Side-chain replacements in a nanobody designed against HOP01_01315

The target is the bacterial UPF0235 protein HOP01_01315: MTEWYRLQNGVITLTLHVQPGAKRSEIVGLHGDALKIKLAAPPVEGRANEALLKFIAELFDVPIRNVELRQGDQSRRKVVSISDSTVSPKTLLAR

The starting nanobody, numbered sequentially along its chain, is: EVQLVESGGGVVQPGGSLRLSCAASGFLVSLALVYWYRQAAGIERELIASITKSGRIDYVDSVKGRFTISRDNSENTMYLQMNSLRAEDTGLYYCTALVRTIIGGRPVLDLYWGQGTLVTVSS

All structures and binding outcomes here are predictions, with no experimental measurement behind them.

(1) D110W replaces an aspartate in the binder's CDR3 that forms a salt bridge with target R24. The mutant is predicted to weaken binding relative to the starting design, which remains the running best. Tryptophan rests against R24 but cannot pair with its charge, and new contacts elsewhere, with target K54 and I27, apparently fail to compensate.

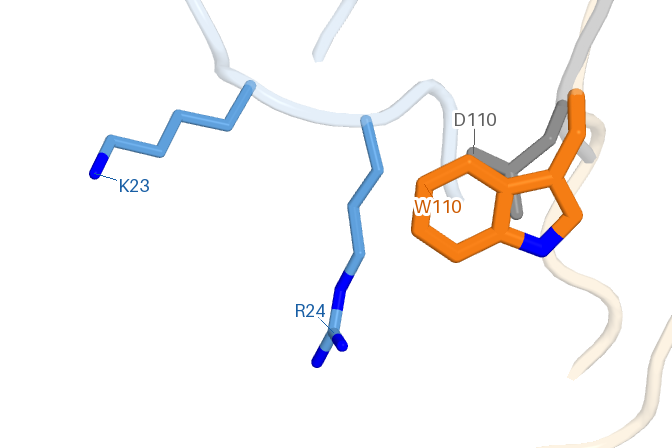
D110W beside target K23 and R24, with the old side chain gray, the new one orange and target residues blue. Here and below, any dashes link polar atoms that lie close in one sampled model; the discussion ignores those that don't recur across predictions.

(2) In CDR2, binder S54 hydrogen-bonds to target D61 through both backbone and side chain. The replacement S54F is expected to reduce affinity sharply. No reliable bound arrangement emerges, so the new contacts are unknown. Plausibly, a bulky ring with no hydroxyl is a poor partner for the carboxylate of D61.

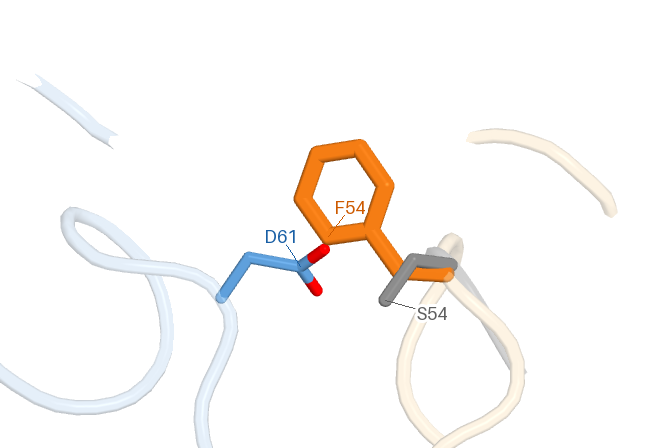
S54F superimposed on the pose of the running best, beside target D61.

(3) R56L alters a CDR2 arginine that lies against target P63 and D84 and hydrogen-bonds to the D84 backbone. Computed binding is essentially unchanged, and arginine stays. Leucine keeps only the P63 contact, and binder T52 loses its hydrogen bond to target D61, which suggests that the lost interactions contribute little.

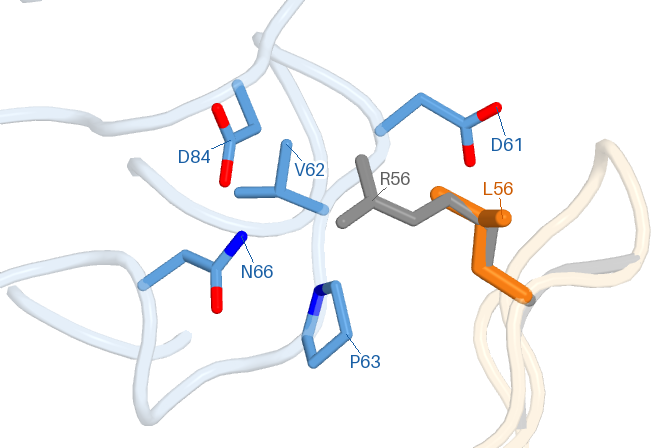
R56L among target D61, V62, P63, N66 and D84.

(4) P107I replaces a CDR3 proline that only grazes target S25, E26 and I27. It is predicted to strengthen binding greatly, and the mutant becomes the running best. Isoleucine forms a main-chain hydrogen bond with target I27 and nestles against I27, L59 and L92, while binder R106 gains a salt bridge to target E26. The likely benefit is twofold: isoleucine has the backbone NH that proline lacks, and its side chain reaches a hydrophobic patch.

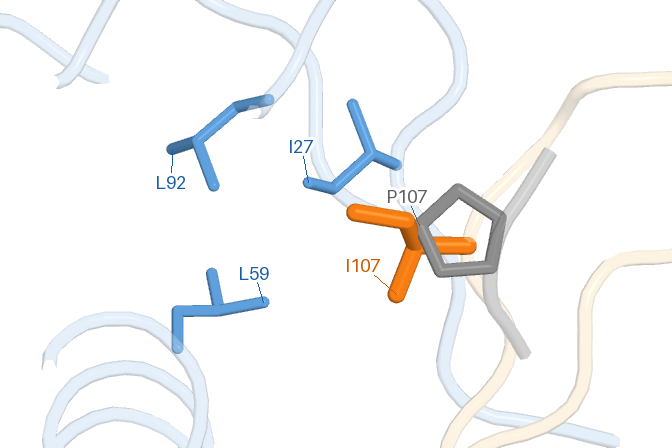
P107I with target I27, L59 and L92.

(5) L111D introduces an acid at a CDR3 position with no persistent target contact. The replacement is predicted to be harmless but no improvement, and it is not kept. Aspartate does form a salt bridge with target K54; the cost of drawing these charges out of water may offset their attraction.

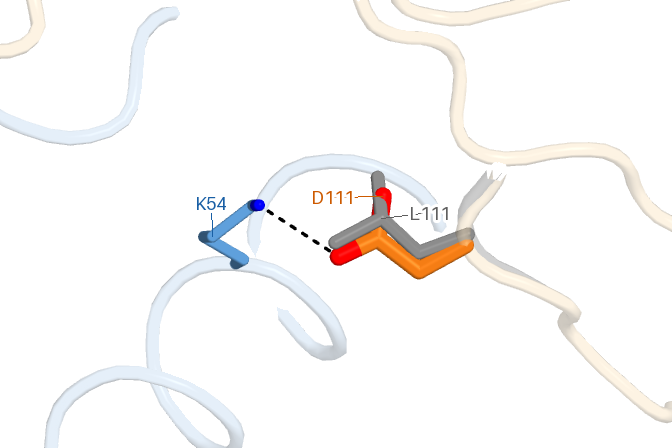
L111D next to target K54.

(6) S54Y puts tyrosine in place of the CDR2 serine whose backbone and hydroxyl bond to target D61. Computed binding goes down steeply. Tyrosine keeps the backbone bond and leans on D61, but the side-chain bond disappears, as do hydrogen bonds from binder T52 to D61 and from binder K53 to the backbone of target E58. Taken with S54F, this suggests that the site needs a small polar residue, whose role a hydroxyl on a large ring cannot fill.

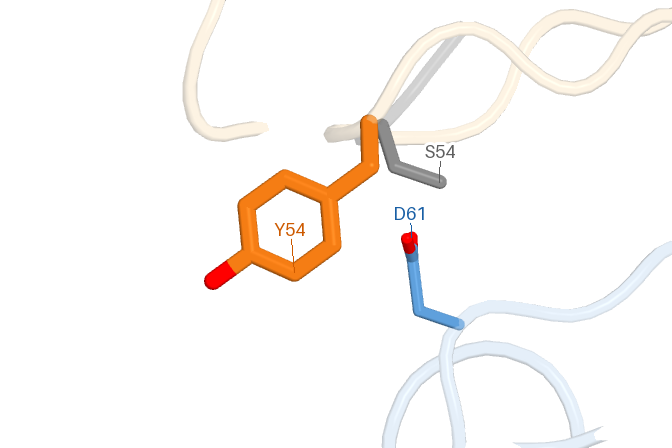
S54Y beside target D61.

(7) R106H changes a CDR3 arginine that pairs with the charge of target E26 and touches V28. Affinity is expected to stay about level, so arginine is retained. Histidine contacts both residues and hydrogen-bonds to E26 and the V28 backbone, apparently a fair exchange for the salt bridge.

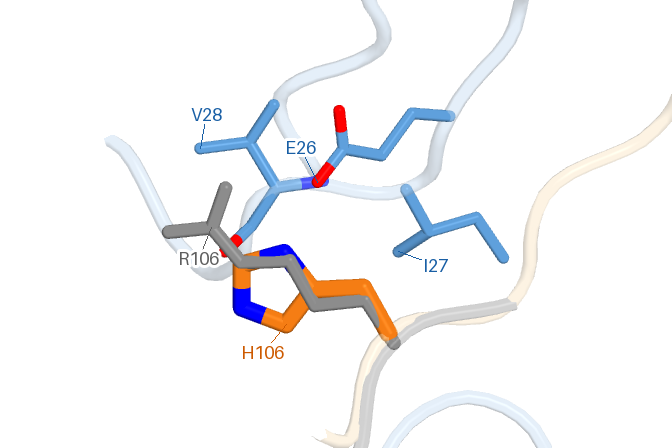
R106H with target E26, I27 and V28.

(8) V34M lengthens a CDR1 residue that has no lasting contact with the target. The replacement is predicted to be neutral and is not carried forward. Methionine does not engage the target either, which probably explains the indifference.

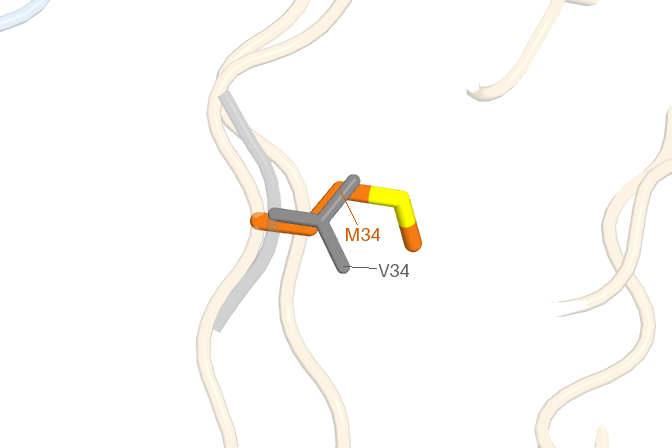
V34M, with no target residue near enough to be drawn.

(9) I107L substitutes an isomer for the CDR3 isoleucine that bonds to the backbone of target I27 and sits against I27, L59 and L92. The mutant is expected to reduce affinity. Leucine preserves the main-chain bond but loses the packing. Because the side chains are alike in size and hydrophobicity, the difference probably lies in shape.

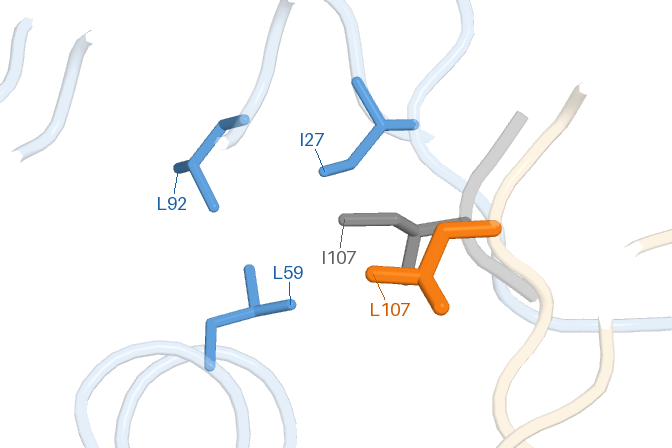
I107L with target I27, L59 and L92.

(10) Binder D58, in CDR2, lies against target P63 and R65 and forms a salt bridge with the latter. The replacement D58W is predicted to be harmful. Tryptophan still touches both residues, but the charge pair is gone. As at binder position 110, aromatic contact seems an inadequate substitute for an acid facing a target arginine.

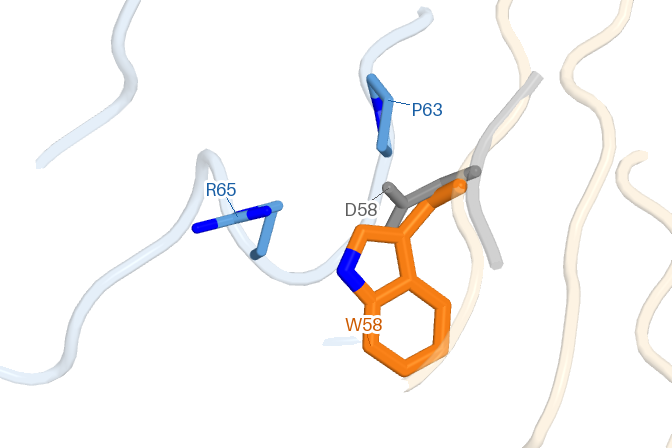
D58W beside target P63 and R65.

(11) I107Y places an aromatic ring where the binder's isoleucine meets target I27, L59 and L92. Computed binding goes down. Tyrosine retains the main-chain bond and the contacts with I27 and L92, but not with L59, and binder T52 loses its hydrogen bond to target D61. A large, flat side chain with a polar tip may fit this nonpolar patch less well.

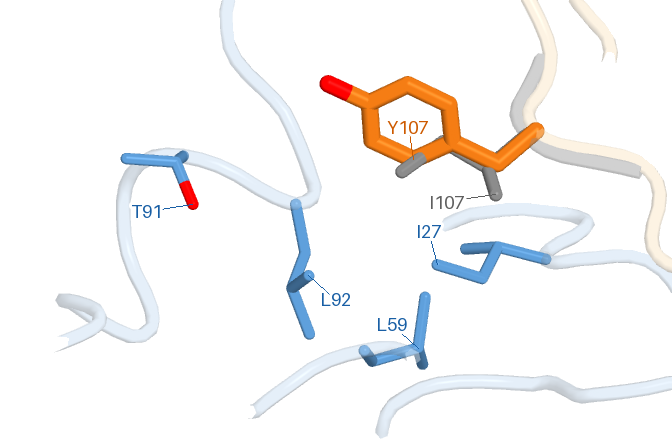
I107Y among target I27, L59, T91 and L92.

(12) I107V shortens the same CDR3 isoleucine, which rests on target I27, L59 and L92, by a single carbon. This is predicted to weaken binding, and isoleucine remains in the running best. Only the main-chain bond to I27 survives. Valine shares isoleucine's branching near the backbone, so reach appears to matter as well as shape.

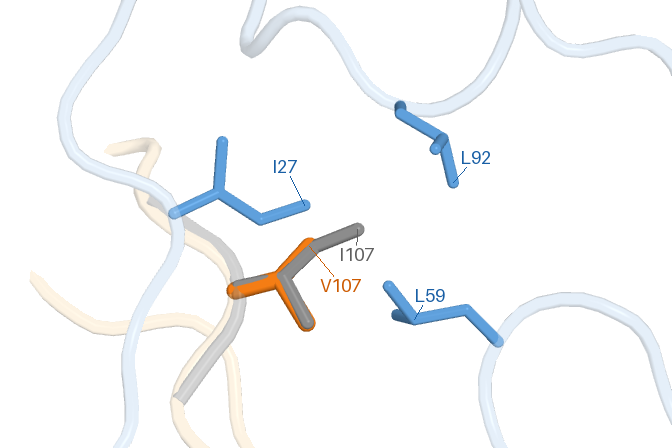
I107V with target I27, L59 and L92.

(13) L98K brings a positive charge to a CDR3 position where leucine lies against target K54 and E58. A large reduction in affinity is expected. The mutant cannot be placed on the target with confidence, so any explanation is tentative. Although lysine might pair with E58, it could also repel K54 and bury a charge where leucine covers the nonpolar stems of those side chains.

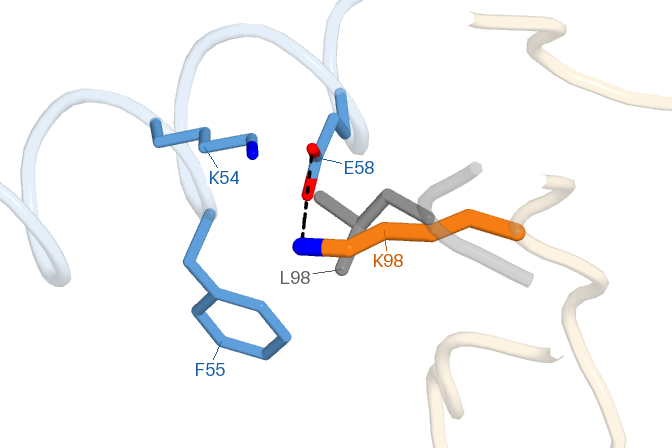
L98K near target K54, F55 and E58.

(14) L109V trims a CDR3 leucine that shares a main-chain hydrogen bond with target S25 and contacts F55 and E58. Computed binding goes up, and this mutant, which also carries P107I, becomes the running best. Valine keeps the same partners. Elsewhere, binder R100 gains a hydrogen bond to the backbone of target L59, while binder I107 loses contact with L59 and binder T52 loses its bond to target D61. The contacts do not clearly explain the gain, though valine's preference for an extended backbone may favor pairing with S25.

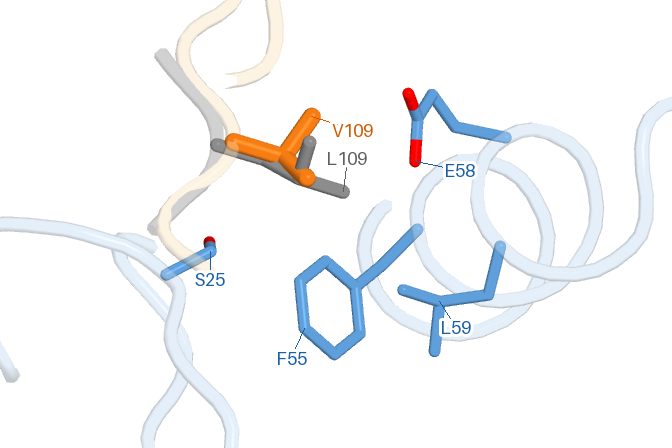
L109V with target S25, F55, E58 and L59.

(15) L33M replaces a CDR1 leucine resting on A57 and E58 of a target helix. It is predicted to leave binding much as it is, and leucine stays. Methionine keeps these contacts and also reaches target D61, while binder R100 loses its bond to target L59. Either nonpolar side chain seems adequate here.

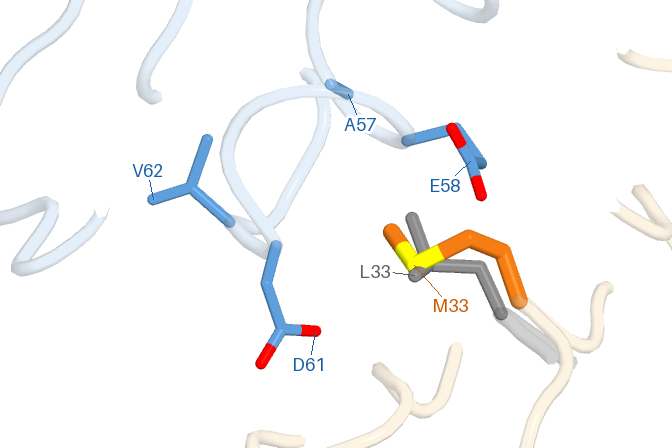
L33M beside target A57, E58, D61 and V62.

(16) K53N changes a CDR2 lysine that forms a salt bridge with target E58, hydrogen-bonds to that residue's backbone, and meets target D61 through packing and a backbone bond. The replacement is predicted to be harmful. Asparagine keeps only the backbone bond to D61; binder T52 regains its bond to D61, and binder V108 loses contact with target E26. A shorter, neutral side chain probably lacks the reach and charge to engage E58.

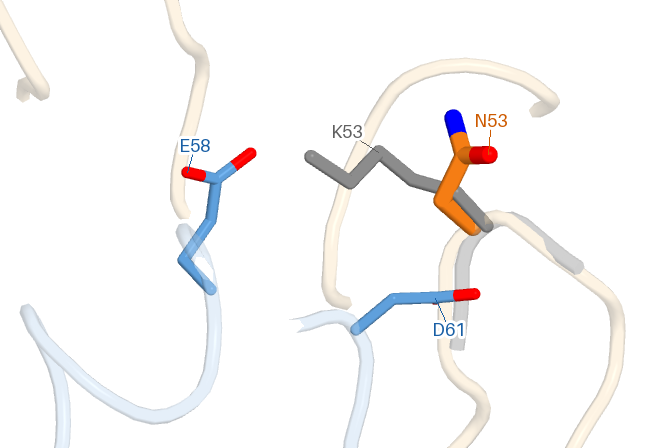
K53N with target E58 and D61.

(17) G105K adds a long, basic side chain at a CDR3 glycine that just brushes target R95. Computed binding scarcely moves, and glycine is retained. Lysine lies against R95, while binder R106 loses contact with target V28. Contact between like charges presumably offers little net benefit.

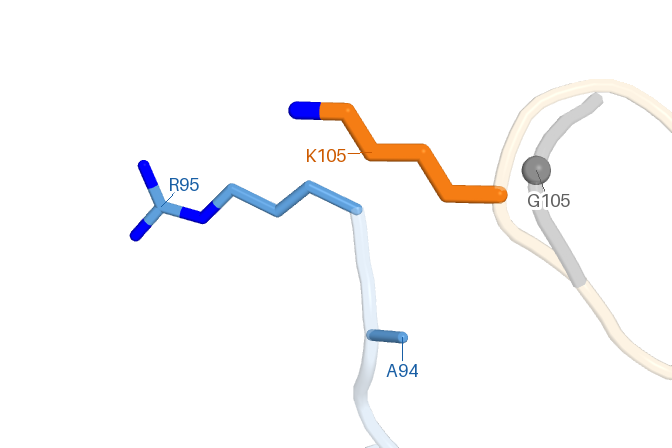
G105K near target A94 and R95.

The best design in the series carries P107I and L109V, has a confidently modelled interface, and is predicted to bind far more strongly than the starting nanobody: EVQLVESGGGVVQPGGSLRLSCAASGFLVSLALVYWYRQAAGIERELIASITKSGRIDYVDSVKGRFTISRDNSENTMYLQMNSLRAEDTGLYYCTALVRTIIGGRIVVDLYWGQGTLVTVSS

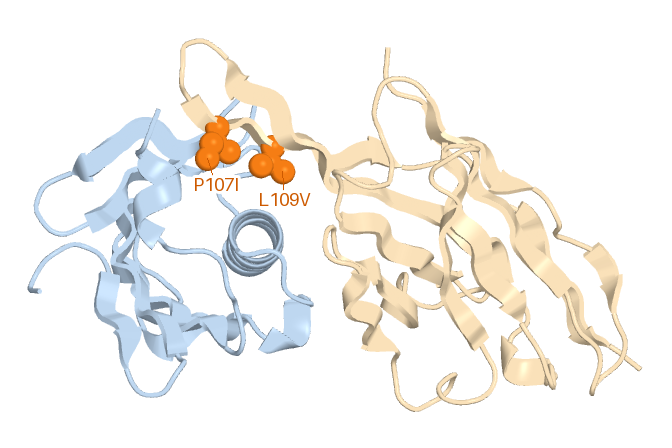
The final complex, with the target pale blue, the binder pale orange and side chains that differ from the start as orange spheres.

The predictions favor a binder whose CDR3 pairs its backbone with target S25 and I27, through positions 109 and 107, and covers the adjoining hydrophobic surface. At binder position 107, isoleucine is preferred to proline, leucine, valine and tyrosine. At 109, beside target F55, compact valine is preferred to leucine.

Around this segment, the predictions favor matched polar chemistry: aspartates at binder positions 58 and 110 facing target R65 and R24, lysine at 53 reaching target E58, and a small hydrogen-bonding serine at 54 against target D61. Binder position 98 is better left as nonpolar leucine. The replacements tried at binder positions 33, 34, 56, 105, 106 and 111 make little predicted difference, even when they add contacts. The changes most to be avoided are aromatic rings at 54, lysine at 98 and proline at 107, followed by trading the salt bridges at 53, 58 or 110 for neutral side chains.